# A nanobody against a Sphingomonas PRC-barrel protein

The target is a PRC-barrel domain-containing protein from Sphingomonas.

Target sequence, possibly a single domain: MSFRTVMLLAAAATLSPSLGQAQETTSPTPAAVPKKGFALKDRDGKKIGTVDMVSASGVVTFIRDMRIYRVPLATVSTNGRTSTTSLSWAEIRN

The site centers on target strand residues M53, T61, I63 and R67 through P72, with loop residue M66 and a helical stretch, E91 to R93, nearby.

Starting nanobody: EVQLQASGGGFVQPGGSLRLSCAASGATSSNAAMGWFRQAPGKEREFVSAIEVGSDNIHYYADSVKGRFTISRDNSKNTVYLQMNSLRAEDTATYYCAWLQDDGGVFVPRYWGQGTQVTVSS

Folding the sequences together gives this model.
């Protein structure tokens, strides 16, 4: 007997939820990354600045109070035109 | 301690160009940035542009000057330049060079040069 029955069952499993469940990082939608001009909020929802740049080295910058702030891109999530860092303003400004 | 010497200000017509220079000396480091700030009469001092001193040539611009101003750095001389093109009346200000030191992931202006006046008037 062909192992194709098992492969078809595995194909059904690939139609299965485990591939679907890994969609936390939905397809890399350009709107899901920070861009210049997006509002930037801290973890408490307070707007702390406006995204200035996203560097190739994985840093999101914003400029305020005559300072250049840099937060790791890995801490930043984006929804629409709003980016949110998992850091608080108190942590960032120190 | 870092000392900064700025030059290149002047009077120019709208649409004209000027180039500012800033030379740094003293106890400089590679984990820093050099930048330009400006202050018009009756207004708070504001960020204009900065460039990191390190080897990555990373640079920053305020929205109001992006596309018109270009910051550059001569690595061999610890000198930064601000090429200001398409100048407008609202660019009139005293321009200050600053040394921005890294403090916990934040570039903070620690040392300032003397201001140089830029006046854009027809």
């Amino acid at each position: 007997m062909s192992f194709r029955t098992v492969m078809l069952l595995a194909a059904a499993a690939t139609l299965s939820p485990s591939l679907g469940q890994a969609q936390e990082t939905t397809s890399p939608t350009p709107a899901a990354v920070p861009k210049k001009g997006f509002a930037l909020k801290d973890r408490d929802g307070k707007k702390i600045g406006t995204v200035d740049m996203v560097s190739a080295s994985g840093v999101v910058t914003f400029i305020r109070d005559m300072r250049i702030y840099r937060v790791p891109l890995a801490t930043v999530s984006t929804n629409g035109r709003t980016s949110t860092t998992s850091l608080s303003w108190a942590e960032i400004r120190n | 301690e870092v000392q900064l010497q700025a030059s290149g200000g002047g009077f120019v017509q709208p649409g004209g160009s000027l180039r500012l220079s800033c030379a740094a000396s003293g106890a400089t480091s590679s984990n820093a940035a050099m930048g330009w700030f400006r202050q018009a009469p009756g207004k708070e001092r504001e960020f204009v542009s900065a460039i990191e001193v390190g080897s990555d040539n990373i640079h920053y611009y305020a929205d109001s000057v992006k596309g018109r101003f270009t910051i550059s750095r001569d690595n061999s001389k610890n000198t930064v330049y601000l090429q200001m093109n398409s100048l407008r009346a609202e660019d009139t200000a005293t321009y200050y060079c600053a040394w921005l030191q890294d403090d916990g992931g934040v570039f903070v202006p620690r040392y300032w040069g003397q201001g140089t006046q830029v006046t854009v008037s027809s």

All structures and binding outcomes here are computed predictions, not measurements. Numbering runs sequentially along each chain and follows no antibody scheme. Mutations are always in the binder, and each round is compared with the best design so far, called the reference.

## The CDR loops and the target's strands

Round 1. Does L100K leave predicted binding unchanged?

Result: No, predicted binding drops sharply. In the reference, L100 of CDR3 rests against target I68, a pairing of two hydrophobic side chains. The lysine variant cannot be placed reliably on the target, plausibly because a charge is costly to bury there. Leucine stays.

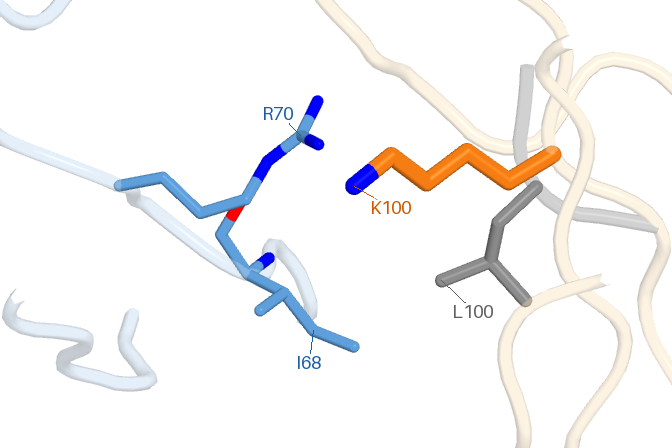
L100K, laid onto the earlier pose near target I68 and R70, with the old side chain gray, the new one orange and target residues blue. Throughout, dashed lines are the polar contacts of just the one model drawn; the discussion ignores those that don't recur across predictions.

Round 2. True or false: I58L/G105P makes the nanobody a weaker predicted binder.

Result: True, it is predicted to be weaker. In CDR2, I58 touches target M53, and leucine reaches target S55 as well. In CDR3, both G105 and its proline replacement hydrogen-bond through the backbone to target R70, and binder G104 gains a bond to that arginine. These contacts do not explain the decline, and neither mutation can be blamed alone. Both are dropped.

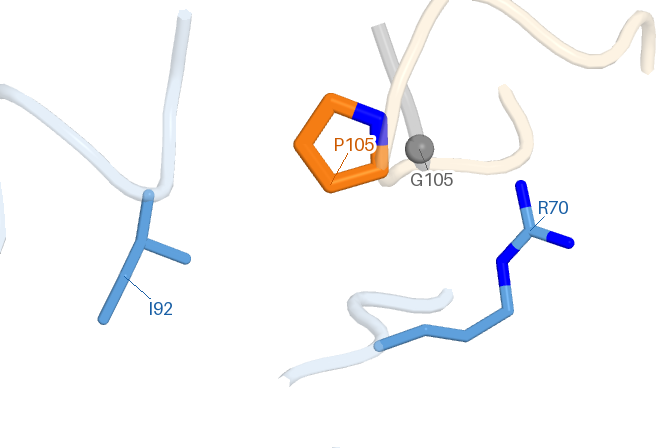
G105P beside target R70 and I92.

Round 3. Is predicted binding lost with V106Y?

Result: Yes, modeled binding declines steeply. Binder V106 lies against target R67 and Y69, whereas the tyrosine variant has no dependable pose. Valine is compact and favors an extended backbone, so it may suit this stretch of strand better than a bulky ring. The reference is unchanged.

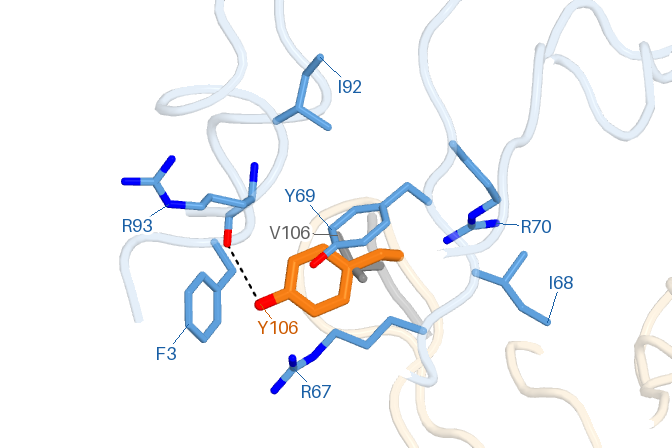
V106Y with nearby target residues, including R67, Y69, I92 and R93.

Round 4. Does E52R/P109G leave modeled binding unchanged?

Result: No, modeled binding goes far down. Beforehand, E52 of CDR2 grazes target R70 and P109 of CDR3 leans on target M66. Afterward, the binder's placement is uncertain. Arginine could repel target R70, while glycine removes a nonpolar ring and may loosen the loop, but the effects cannot be separated. Neither mutation is kept.

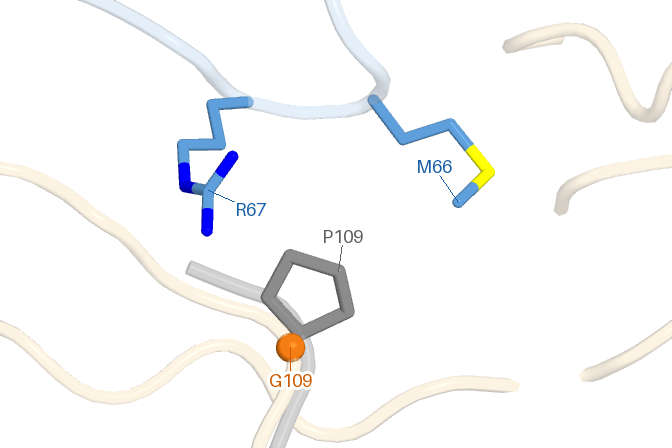
P109G, laid onto the earlier pose beside target M66 and R67.

## CDR3 along target M66 to R70

Round 5. True or false: D102E weakens predicted binding.

Result: True, the computed binding is weaker. Binder D102 forms a salt bridge with target R70, but glutamate makes only glancing contact. The charge is the same, so the extra methylene probably puts the carboxylate out of position. Aspartate stays.

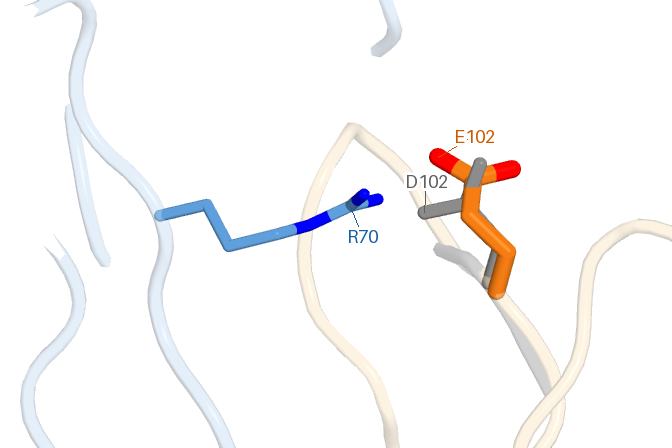
D102E beside target R70.

Round 6. Is modeled binding lost with D103R?

Result: No, the prediction is a gain. Binder D103 only brushes target N94, and the new arginine sits near target R67. Like charges should repel, so the contacts do not account for the improvement. D103R enters the reference.

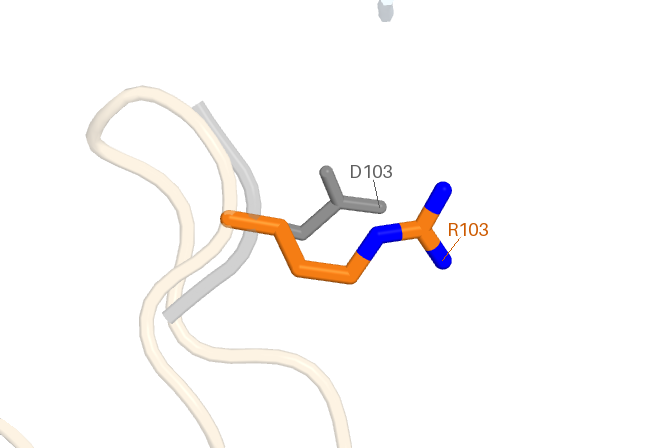
D103R, with no target residue close enough to be drawn.

Round 7. Does P109Y leave computed binding as it was?

Result: No, computed binding falls a long way. Tyrosine touches target M66 as proline does, but binder Y60 loses target M53 and I63, and binder L100 loses target I68. The larger, more flexible residue may shift the nanobody off these hydrophobic partners. Proline is retained.

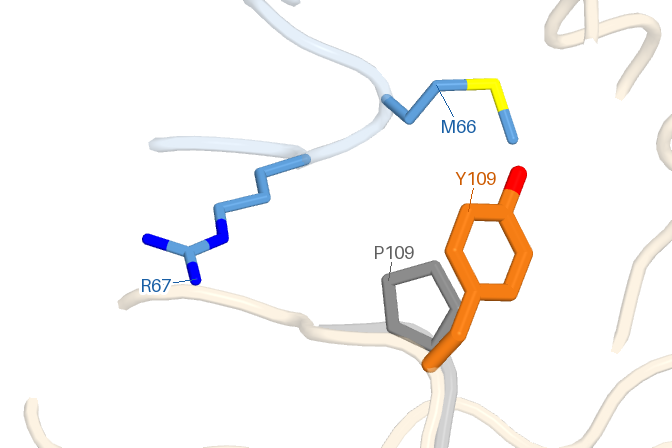
P109Y beside target M66 and R67.

Round 8. True or false: L100R gives a weaker binder in the model.

Result: True, it is predicted to be much weaker. With arginine replacing the leucine that meets target I68, no trustworthy pose emerges. This echoes L100K and suggests that a long, positive side chain is a poor partner for that nonpolar spot. The mutation is discarded.

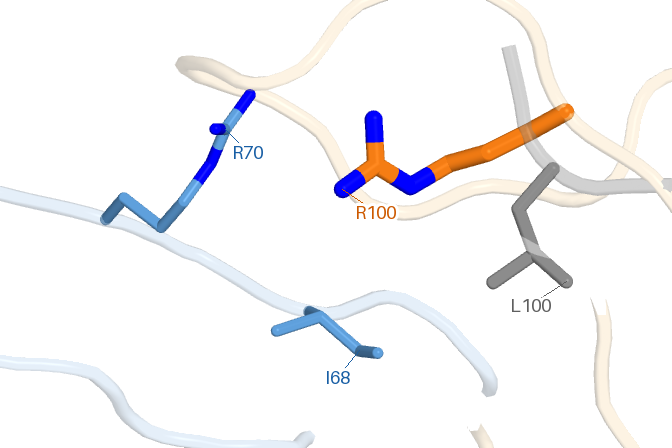
L100R, laid onto the earlier pose near target I68 and R70.

Round 9. Is predicted binding lost with D102P?

Result: Yes, predicted binding declines. The salt bridge to target R70 disappears, and proline finds no lasting partner. Losing the charge pair is the likely cost, so the reference keeps D102.

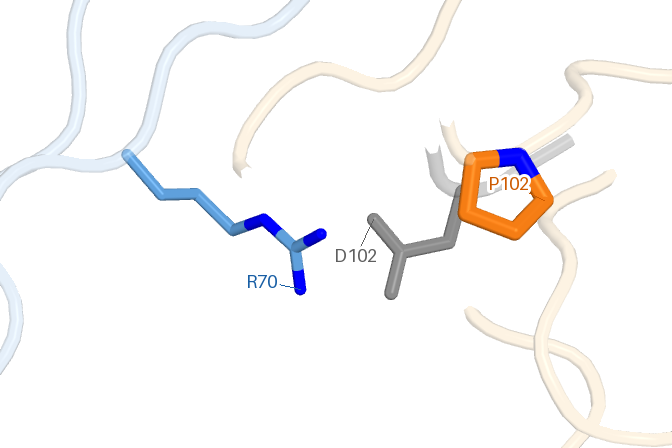
D102P beside target R70.

Round 10. Does V106E leave predicted binding unchanged?

Result: No, expected binding is far lower. Valine contacts target R67 and Y69, and although glutamate could in principle pair with that arginine, the variant does not settle into a reliable pose. Together with V106Y, this suggests that a compact nonpolar fit matters here. Valine stays.

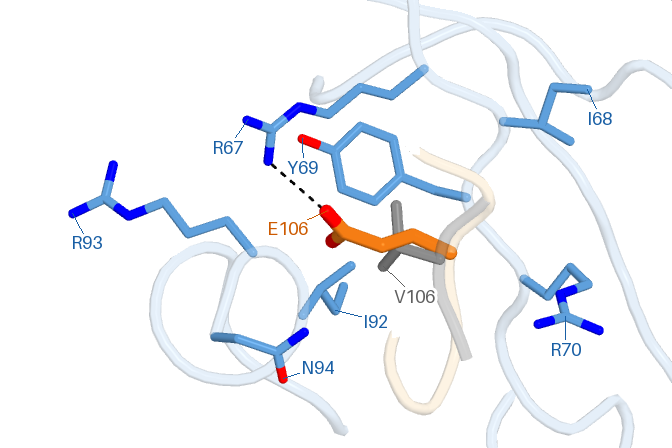
V106E with target R67 to R70 and I92 to N94.

Round 11. True or false: D102T makes modeled binding weaker.

Result: True, and the predicted loss is large. Threonine only skims target R70, where aspartate makes a salt bridge. Binder Y60 also parts from target I63, binder L100 from target I68, and binder G105 loses its bond to the backbone of target R70. This wider loosening may be why threonine fares worse than glutamate or proline. It is not kept.

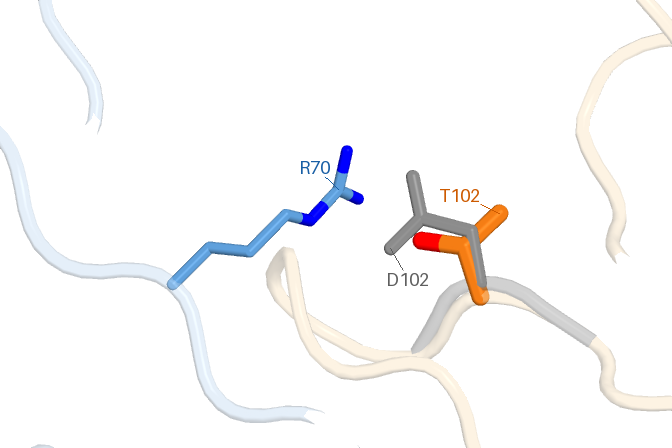
D102T beside target R70.

## The CDR2 loop

Round 12. Is computed binding lost with S55P/D56P?

Result: No, computed binding improves. Neither position holds a consistent target contact before or after, and binder Y60 even loses target I63, so the contacts offer no explanation. Prolines restrict the backbone and might hold CDR2 in a useful shape, though neither can be credited alone. Both join D103R in the reference.

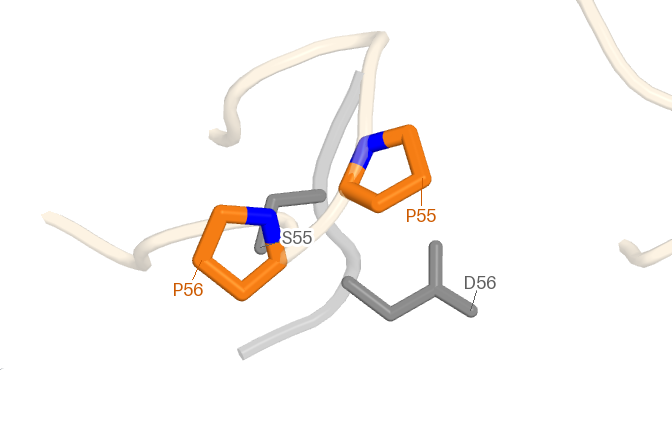
S55P/D56P, with the old binder laid onto the new pose and no target residue close enough to be drawn.

## CDR3 and the surface around target R67 and R70

Round 13. Does V106P leave modeled binding unchanged?

Result: No, modeled binding goes down. Proline keeps valine's contact with target Y69 but not with target R67, and binder G105 loses its bond to the backbone of target R70. A small nonpolar ring seems less disruptive than tyrosine or glutamate, yet it may distort the pairing between the backbones. The reference keeps valine.

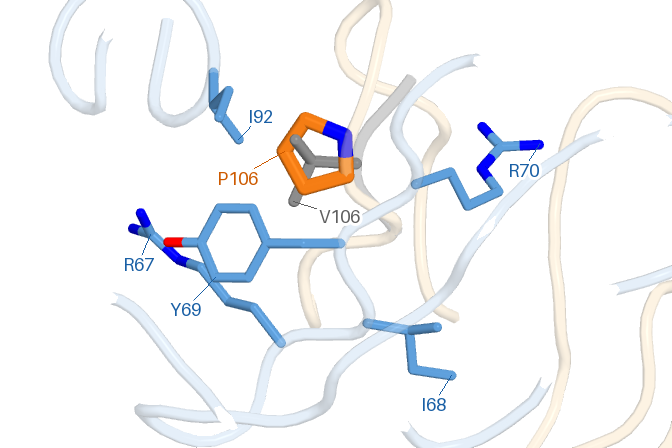
V106P with target R67 to R70 and I92.

Round 14. True or false: R103P weakens computed binding.

Result: True, the variant is a weaker predicted binder. In the current reference, R103 makes only faint contact with target N94. Proline has no stable contact, and a hydrogen bond from binder G105 to target R70 disappears. Position 103 may therefore act through the shape of the loop. Arginine remains.

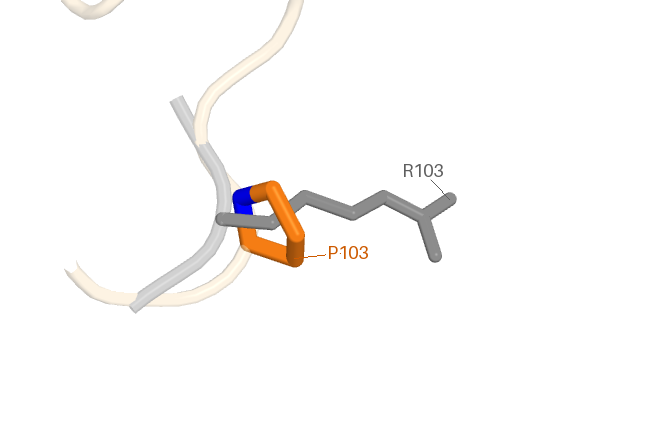
R103P, with no target residue near enough to show.

Round 15. Is predicted binding lost with D102K?

Result: Yes, binding is expected to decline. The salt bridge to target R70 gives way to neighboring positive charges, and binder G105 loses a hydrogen bond to that arginine. Meanwhile, binder E52 gains a salt bridge with target R70 and binder P56 meets target S57, which may soften the loss. Aspartate is retained.

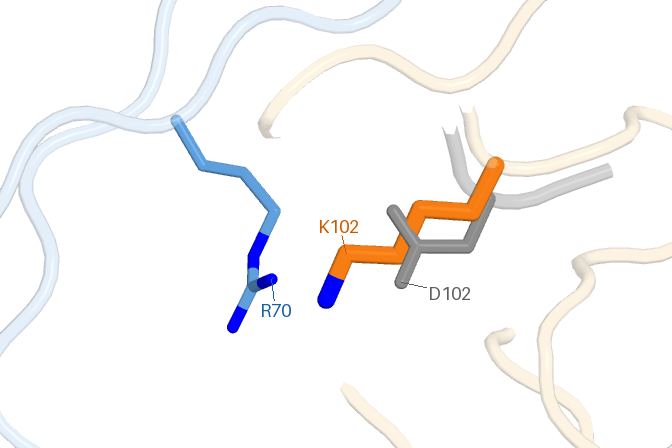
D102K beside target R70.

Round 16. Does V108D leave predicted binding unchanged?

Result: Yes, predicted binding is about the same. Binder V108 lies against target R67, and aspartate keeps that contact while adding a salt bridge. The attraction may be offset by the cost of stripping water from the charges. With no clear gain, the reference keeps valine.

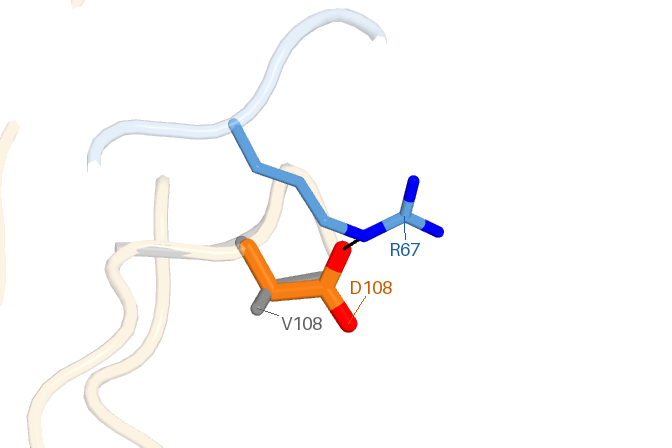
V108D beside target R67.

Round 17. True or false: G105Y makes the nanobody a weaker predicted binder.

Result: False, it is predicted to be stronger. Glycine offers only backbone hydrogen bonds to target R70. Tyrosine preserves the bond between the backbones and lays its side chain against target P72, L87, E91 and I92. Covering this largely nonpolar patch with an aromatic ring probably explains the gain. Elsewhere, binder P56 meets target S57, binder I58 meets target S55, and binder D63 comes near the like charge of target D52. G105Y is carried forward.

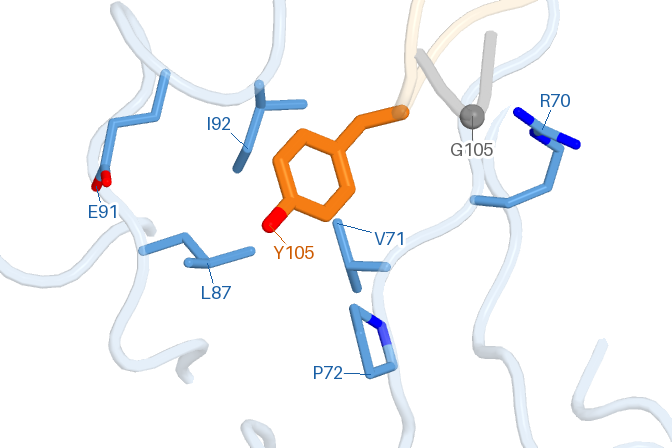
G105Y with target R70, V71, P72, L87, E91 and I92.

## The whole interface

The best design overall carries S55P/D56P/D103R/G105Y. It is predicted to bind far better than the starting nanobody, and its interface is modeled with confidence.

Final nanobody: EVQLQASGGGFVQPGGSLRLSCAASGATSSNAAMGWFRQAPGKEREFVSAIEVGPPNIHYYADSVKGRFTISRDNSKNTVYLQMNSLRAEDTATYYCAWLQDRGYVFVPRYWGQGTQVTVSS

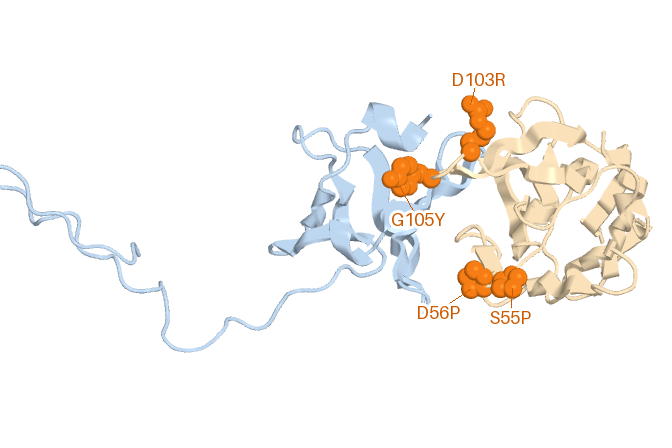
The final complex, with the target pale blue, the binder pale orange and side chains that differ from the start as orange spheres.

## What this target wants from a binder

The predictions favor a CDR3 that runs along the target's strand, with the backbones of binder Y105 and F107 bonded to those of target R70 and I68. Around that pairing, they favor hydrophobic leucine at 100 against target I68, compact valine at 106 against target R67 and Y69, and proline at 109 against target M66. Tyrosine at 105 extends the interface toward target L87 and I92. At 102 they prefer short, acidic aspartate facing target R70, and even glutamate falls short.

The framework supplies further contacts, though no round tests them. Binder F37 and R45 meet target M66, binder F47 and Y60 cover the surface around target I68, and binder D63 and K66 form salt bridges with target K36 and D52. In CDR2, E52 pairs with target R70 and I58 rests on target M53 and S55. The predictions also favor arginine at binder position 103 and the proline pair at 55 and 56, for reasons the contacts leave open, while 108 accepts valine or aspartate.

The predictions argue against positive charge at binder position 100, replacing aspartate at 102, proline at 103 or 106, tyrosine at 106 or 109, and glutamate at 106.